A phenylalanine at the end of a helix sits in the middle of this binding site, with a loop on one side and a stretch rich in lysine and arginine on the other. It belongs to a site-specific integrase, or possibly one domain of it, and the binder facing it is a helical miniprotein of 93 residues.

Target sequence: MTRQKAREPERRMGIYKQLDEVPNRDRLASYAERYDGWDVWADFHASRSNEFDSTGYERTFTKTERSWKAHMRKRERHHALARPDDVETWCADLAASRTLRTVYSQYWVRLEEFYTWLQFHAEHPHRYHPVWVAAATSETAGRIWETKLGECDTRTGGEGNA

Starting binder: MGKKEEKKQVKKELEETLEKVKKAKSKEEIIAYAKQMAEILKRYPSEKRELLVDKAEFNIKSIENTLESLDVEEVRLYIINGAEGTIKIIERE

Here is the predicted structure of the unmutated complex.
Amino acid sequence: MTRQKAREPERRMGIYKQLDEVPNRDRLASYAERYDGWDVWADFHASRSNEFDSTGYERTFTKTERSWKAHMRKRERHHALARPDDVETWCADLAASRTLRTVYSQYWVRLEEFYTWLQFHAEHPHRYHPVWVAAATSETAGRIWETKLGECDTRTGGEGNA
Amino acid sequence: MGKKEEKKQVKKELEETLEKVKKAKSKEEIIAYAKQMAEILKRYPSEKRELLVDKAEFNIKSIENTLESLDVEEVRLYIINGAEGTIKIIERE
Repeated sequence: MTRQKAREPERRMGIYKQLDEVPNRDRLASYAERYDGWDVWADFHASRSNEFDSTGYERTFTKTERSWKAHMRKRERHHALARPDDVETWCADLAASRTLRTVYSQYWVRLEEFYTWLQFHAEHPHRYHPVWVAAATSETAGRIWETKLGECDTRTGGEGNA
Repeated sequence: MGKKEEKKQVKKELEETLEKVKKAKSKEEIIAYAKQMAEILKRYPSEKRELLVDKAEFNIKSIENTLESLDVEEVRLYIINGAEGTIKIIERE
């Protein structure tokens, strides 16, 4: 029996398989007033502070926070209330000057963790995962999902040493 | 039992079940403990009870819908995140 994880991001999307299935009361845009001025990322950071052993983890945490907040500020949407297209645009902007492996390991991983935390945290009304929706429906996010599954690593691992 | 005493009892039972989640060996065990925590939460004496129970039950259903895609540690992490958030809400009230 194979132990391989499911590869398609839509297999992680749970109850709502696409954004238009989400009832209006669960759409994140309806929470803008509640989130105004709330540094939600700081709460997320605090939830993970007992597990920080590595300056690399902290560095990617800080890089992702800075980048994501700046992106969402420009889009006039709170950093905890993203739409899937906010995620895709962010990924595309990052990939313009970075490899997909770098975007994955330095940025995507922390954003994916952030929205997973929001989805399962009782204080937050999140019932779908905009990062996973973007991976299922969008070009750059989809390619980063493939990077998560290890395609970039197999490319480098198969070349051998010179 | 007064509200303060029942709130403390609910928090205690949630914390005890959460420790079992941390030690569970299978996805099925973790889900069973998550369902136990949702049942415990139905006794929480607060106007937030319905909202908290609804979120917990939605998340269990969502995990069950995607269970074959998740490994044991992912299921564990998601359930721990939810339970810790709920406990923090109870502590603030």

Structures and binding changes alike come from a model's predictions, not from the bench. Each mutant is built on the baseline, the best design so far, and compared with it.

## Lys61 and Glu74

Changing binder Lys61 to Leu and Glu74 to Lys is predicted to be harmful. Leu61 lies against target Ile15 just as the lysine does. Position 74, however, loses its salt bridge to target Arg12 and finds no lasting partner. A positive charge probably suits this basic stretch poorly, though the two substitutions are not tested separately.

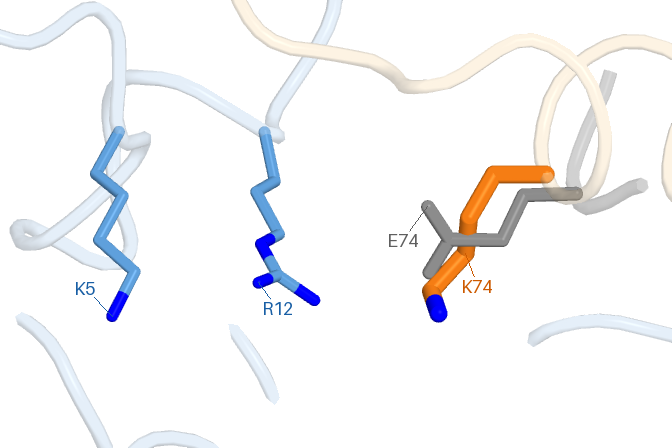
Binder Glu74 to Lys near target Lys5 and Arg12, with the old side chain gray, the new one orange and target residues blue. Here and below, any dashes link polar atoms that lie close in one sampled model; the text counts only contacts that most of the models share.

## Phe58 and Asp71

With Phe58 to Val and Asp71 to Pro, the binder scores far below the baseline. Phe58, on helix 3, spans target Ile15, Tyr16 and Arg127, while the smaller valine reaches only Ile15. Binder Asn65 also stops packing against target Gly14. Loop position 71 has no stable contact in either form, so the missing ring is the likelier cause, although proline could also strain the loop.

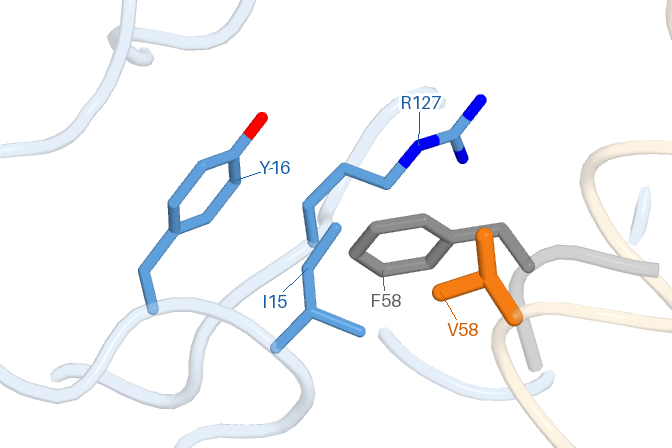
Binder Phe58 to Val, with target Ile15, Tyr16 and Arg127.

## Asp54 and Asn65

A mutant carrying Asp54 to Tyr and Asn65 to Thr, both on helix 3, is less likely to bind, by the model. Tyr54 trades a salt bridge with target Arg127 for packing against it and a hydrogen bond to target Arg25. Thr65 loses the hydrogen bond to target Lys17 and only grazes Gly14, where asparagine packs. The new contacts apparently fail to repay the losses.

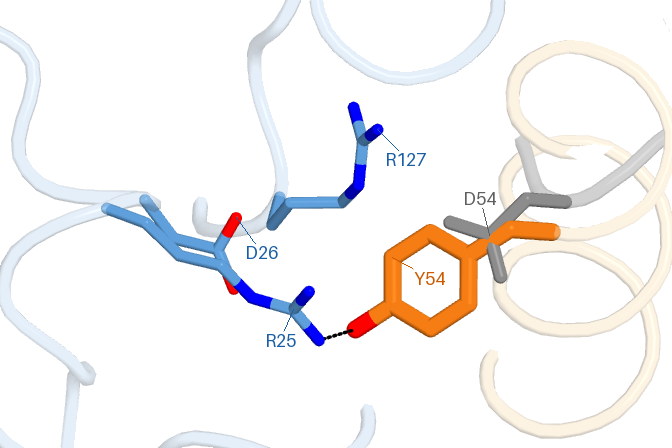
Binder Asp54 to Tyr, with target Arg25, Asp26 and Arg127.

## Ile63 and Glu74

Substituting binder Ile63 to Trp and Glu74 to Gln is predicted to be very harmful. Position 63 still touches target Phe120, the central phenylalanine, but the backbone hydrogen bond between that residue and binder Gly82 disappears. Neutral Gln74 gives up the bridge to target Arg12 and rests against Lys5. Crowding by tryptophan and the lost charge may both contribute.

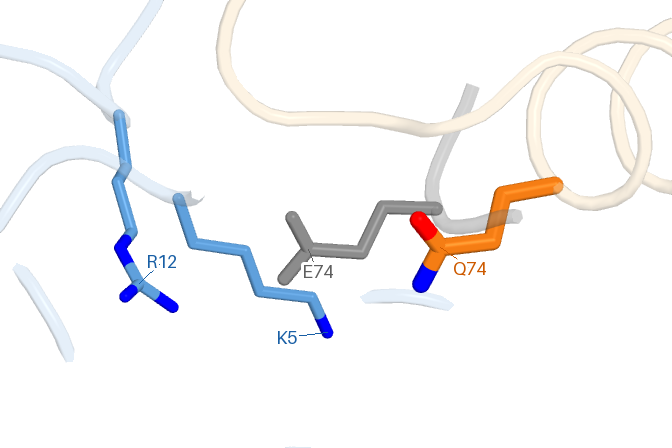
Binder Glu74 to Gln, with target Lys5 and Arg12.

## Ser62 and Tyr78

Ser62 to Tyr with Tyr78 to Lys puts the binder below the baseline. Where serine hardly reaches the target, Tyr62 hydrogen-bonds to the Arg12 backbone and lies against Met13, Gly14, Gln119 and Phe120. On helix 4, Lys78 keeps the contact with target Phe120 but loses Thr116. Either substitution could be responsible, and added contacts evidently do not guarantee a better prediction.

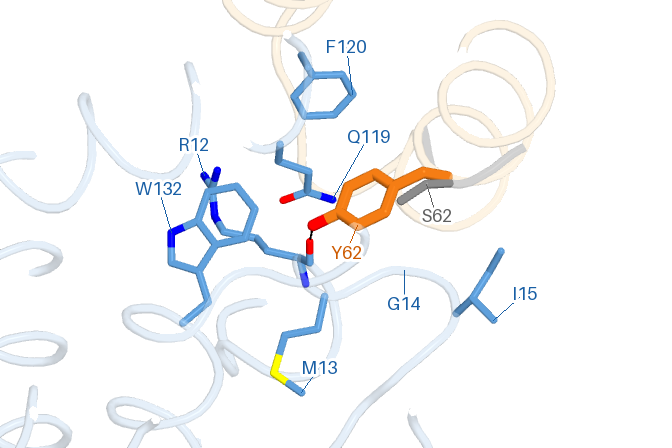
Binder Ser62 to Tyr, with target residues including Arg12, Met13, Gly14, Gln119 and Phe120.

## Lys55

On its own, binder Lys55 to Arg is predicted to be harmful. The lysine, on helix 3, hydrogen-bonds to the target backbone at Gln119, His121, His124 and His126. Arginine swaps the His121 bond for one to Leu118, touches Ala122 and sits near the like charge of target Arg127. Although binder Asn59 gains a bond to the backbone of target Phe120, lysine's compact tip seems to fit this turn better.

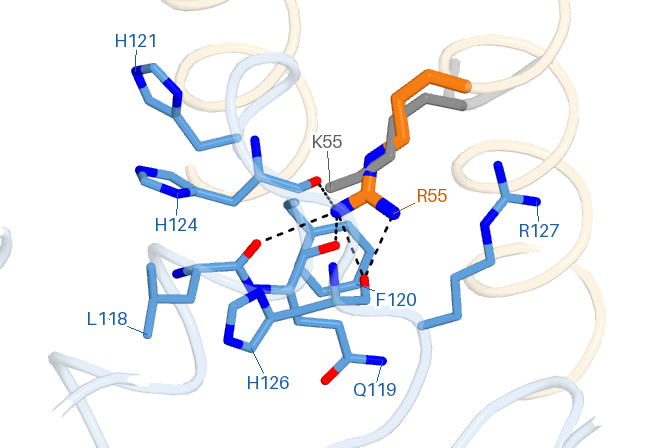
Binder Lys55 to Arg, with target residues including Leu118, Gln119, His121, His124, His126 and Arg127.

## Ile89 and Arg92

Together, binder Ile89 to Val and Arg92 to Lys score above the baseline, and both are carried forward. On helix 4, Val89 lets go of target Ala122 but stays against Glu123, and Lys92 preserves the salt bridge to that glutamate. Binder Lys88 now packs and pairs with it too, while Asn59 bonds to the backbone of target Phe120. The smaller side chains may let the helix settle more comfortably.

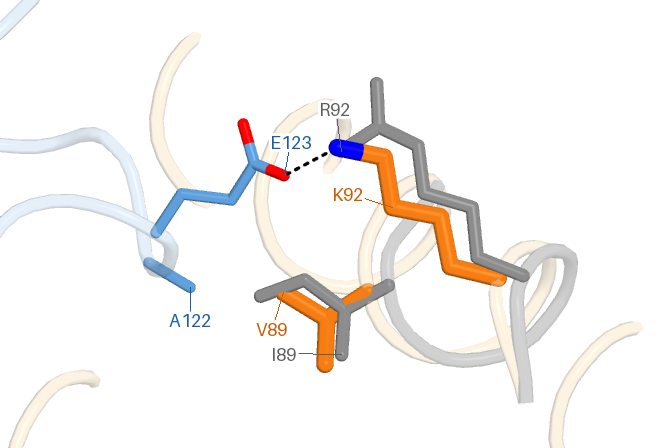
Binder Ile89 to Val and Arg92 to Lys, with target Ala122 and Glu123.

## Isoleucine at 74

By the model, Glu74 to Ile makes the binder far less likely to bind. The salt bridge from helix 4 to target Arg12 vanishes with nothing in its place, and binder Asn59 loses its bond to target Phe120. This lone substitution shows that position 74 matters in its own right, probably through its charge.

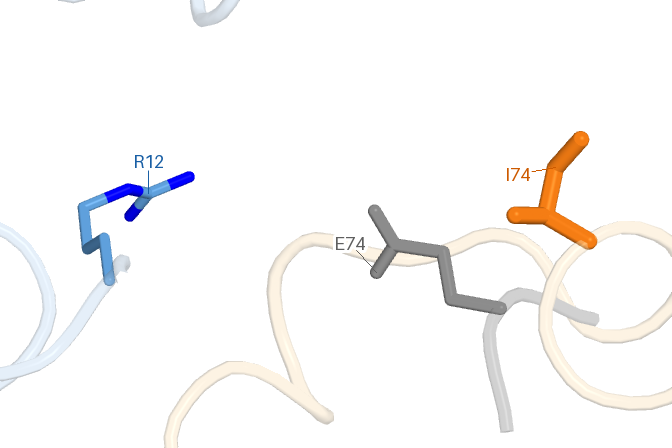
Binder Glu74 to Ile, with target Arg12.

## Aspartate at 74

Binder Glu74 to Asp is predicted to be helpful and joins the baseline. The shorter acid switches its salt bridge from target Arg12 to Lys5. Its neighbors adjust: binder Ser69 forms a backbone hydrogen bond with target Ala6, Asp71 meets target Lys5, and Asn65 meets target Ile15. Meanwhile, Asn65 releases target Lys17 and binder Thr66 leaves target Arg11. Keeping the charge on a shorter arm seems to engage the start of the target chain better.

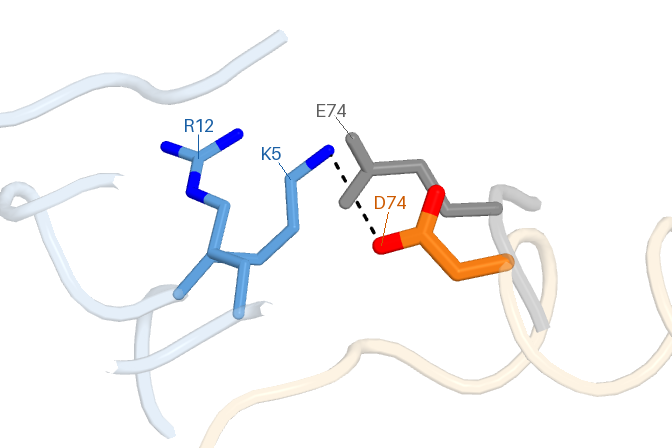
Binder Glu74 to Asp, with target Lys5 and Arg12.

## Asn81 and Thr86

The mutant with Asn81 to Ile and Thr86 to Ala, both on helix 4, scores above the baseline and replaces it. Asn81 contacts only target Trp117, whereas isoleucine also covers Phe120 and His121. Position 86 just brushes target Ala122 either way, and binder Lys55 stops packing there. A hydrophobic side chain among aromatic rings is a plausible explanation, but neither substitution is isolated.

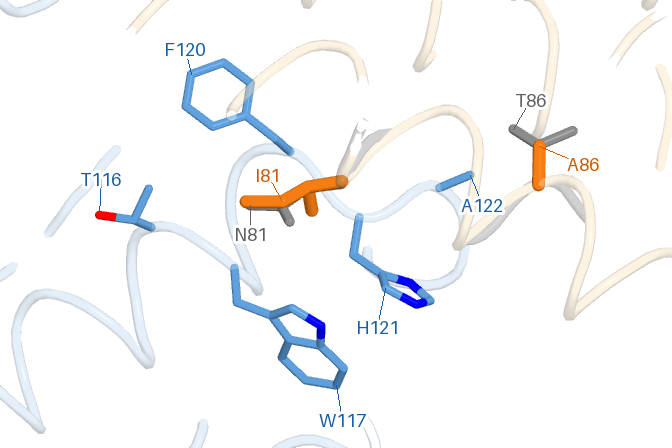
Binder Asn81 to Ile and Thr86 to Ala, with target Thr116, Trp117, Phe120, His121 and Ala122.

## Lys55 and Phe58

Combining binder Lys55 to Thr with Phe58 to Asp is predicted to do great harm. Thr55 touches target Ala122 and hydrogen-bonds to Arg127, but lacks lysine's bonds to the target backbone and its contact with Phe120. Asp58 keeps target Ile15 and forms a salt bridge with Arg127, but loses Tyr16. Contacts further along helix 3 also shuffle. Polar bonds to Arg127 look like a poor exchange for the backbone network and the ring.

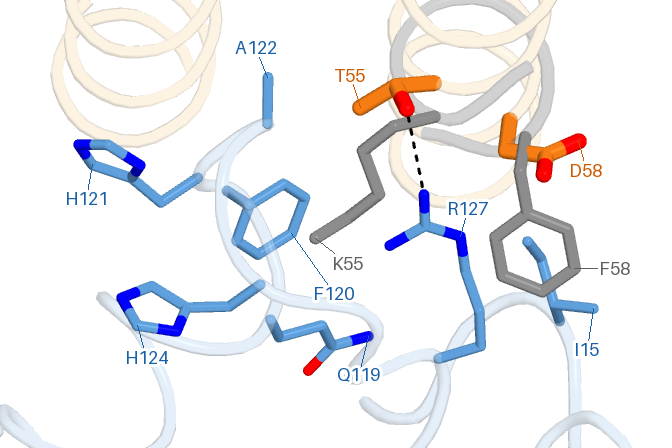
Binder Lys55 to Thr and Phe58 to Asp, with target residues including Ile15, Gln119, His121, His124 and Arg127.

## Leu52 and Glu68

Leu52 to Ile plus Glu68 to Gln leaves the binder scoring below the baseline. Both sit at the fringe: position 52 skims target Ala122 in either form, and position 68 loses faint contact with target Arg3 and Gln4. Binder Lys55, Lys61 and Thr66 shed some packing, while Asn65 regains its bond to target Lys17. These contacts do not clearly explain the drop.

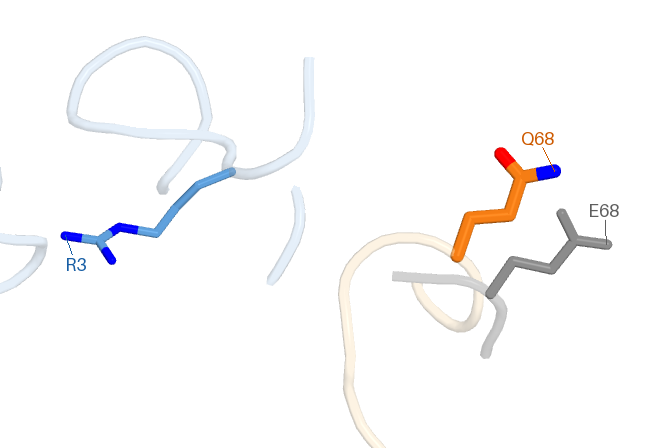
Binder Glu68 to Gln, with target Arg3.

## Val89

Binder Val89 to Tyr is predicted to be harmless but brings no gain, so valine stays. Both side chains rest against target Glu123, suggesting that there is room here for a ring. Elsewhere, binder Leu52 picks up target Ala122 and Lys55 slips off target Phe120.

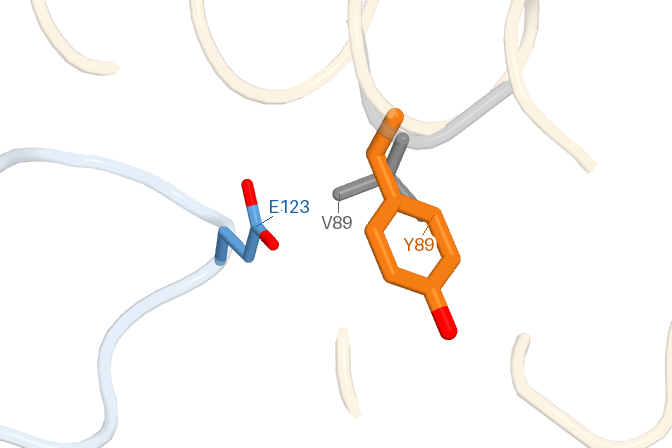
Binder Val89 to Tyr, with target Glu123.

## Tyr78

The model finds the Tyr78 to Met mutant less likely to bind. Methionine holds on to target Phe120 but loses Thr116, as lysine does at this position. A broad, rigid ring probably covers this face of the target helix better than a flexible chain.

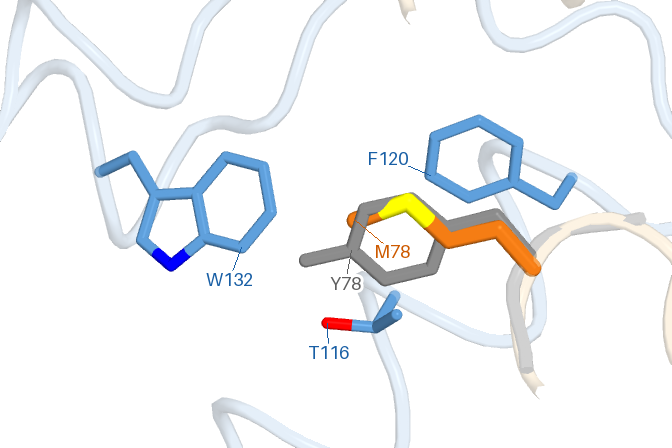
Binder Tyr78 to Met, with target Thr116, Phe120 and Trp132.

## Glu68 and Asp71

With Glu68 to His and Asp71 to Leu, the binder scores about level with the baseline, and neither substitution is kept. Position 68 remains on the margin. Leu71 gives up a salt bridge to target Lys5 and lies along Arg3, Gln4 and Lys5, while binder Asp74 adds packing against that lysine. The gains and losses may cancel.

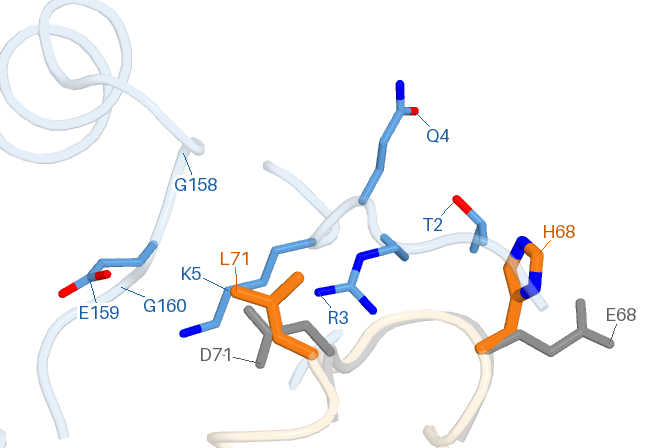
Binder Asp71 to Leu and Glu68 to His, with target residues including Thr2, Arg3, Gln4 and Lys5.

## What the target wants

The best design of the series carries Glu74 to Asp, Asn81 to Ile, Thr86 to Ala, Ile89 to Val and Arg92 to Lys. It scores far above the start, and its interface is predicted with confidence.

Final binder: MGKKEEKKQVKKELEETLEKVKKAKSKEEIIAYAKQMAEILKRYPSEKRELLVDKAEFNIKSIENTLESLDVEDVRLYIIIGAEGAIKVIEKE

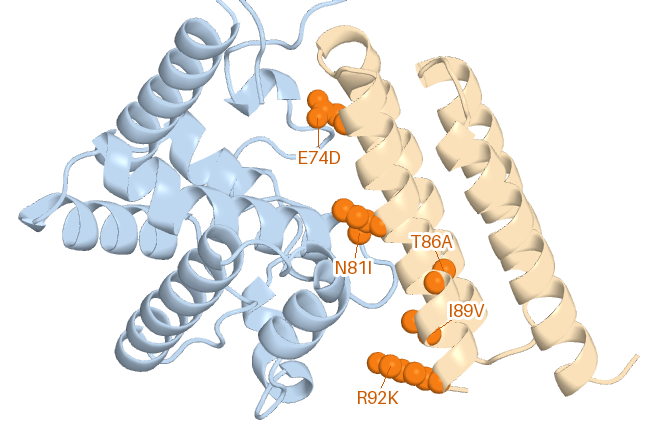
The final complex, with the target pale blue, the binder pale orange and side chains that differ from the start as orange spheres.

The predictions favor a binder that surrounds target Phe120 with hydrophobic side chains, here Ile63, Tyr78 and Ile81, and bonds to its backbone through Asn59 and Gly82. On helix 3, they favor lysine at 55 for the target's backbone turn and, judging from paired substitutions, an aromatic ring at 58 across target Ile15, Tyr16 and Arg127.

At the edges, the model prefers complementary charges: an acid at binder position 74, ideally aspartate, facing target Lys5, and a base at 92 facing target Glu123. Binder position 89 tolerates both valine and tyrosine. The changes to avoid are removing the charge at 74, replacing Lys55 even with arginine, and trading the rings at 58 or 78 for small or flexible side chains.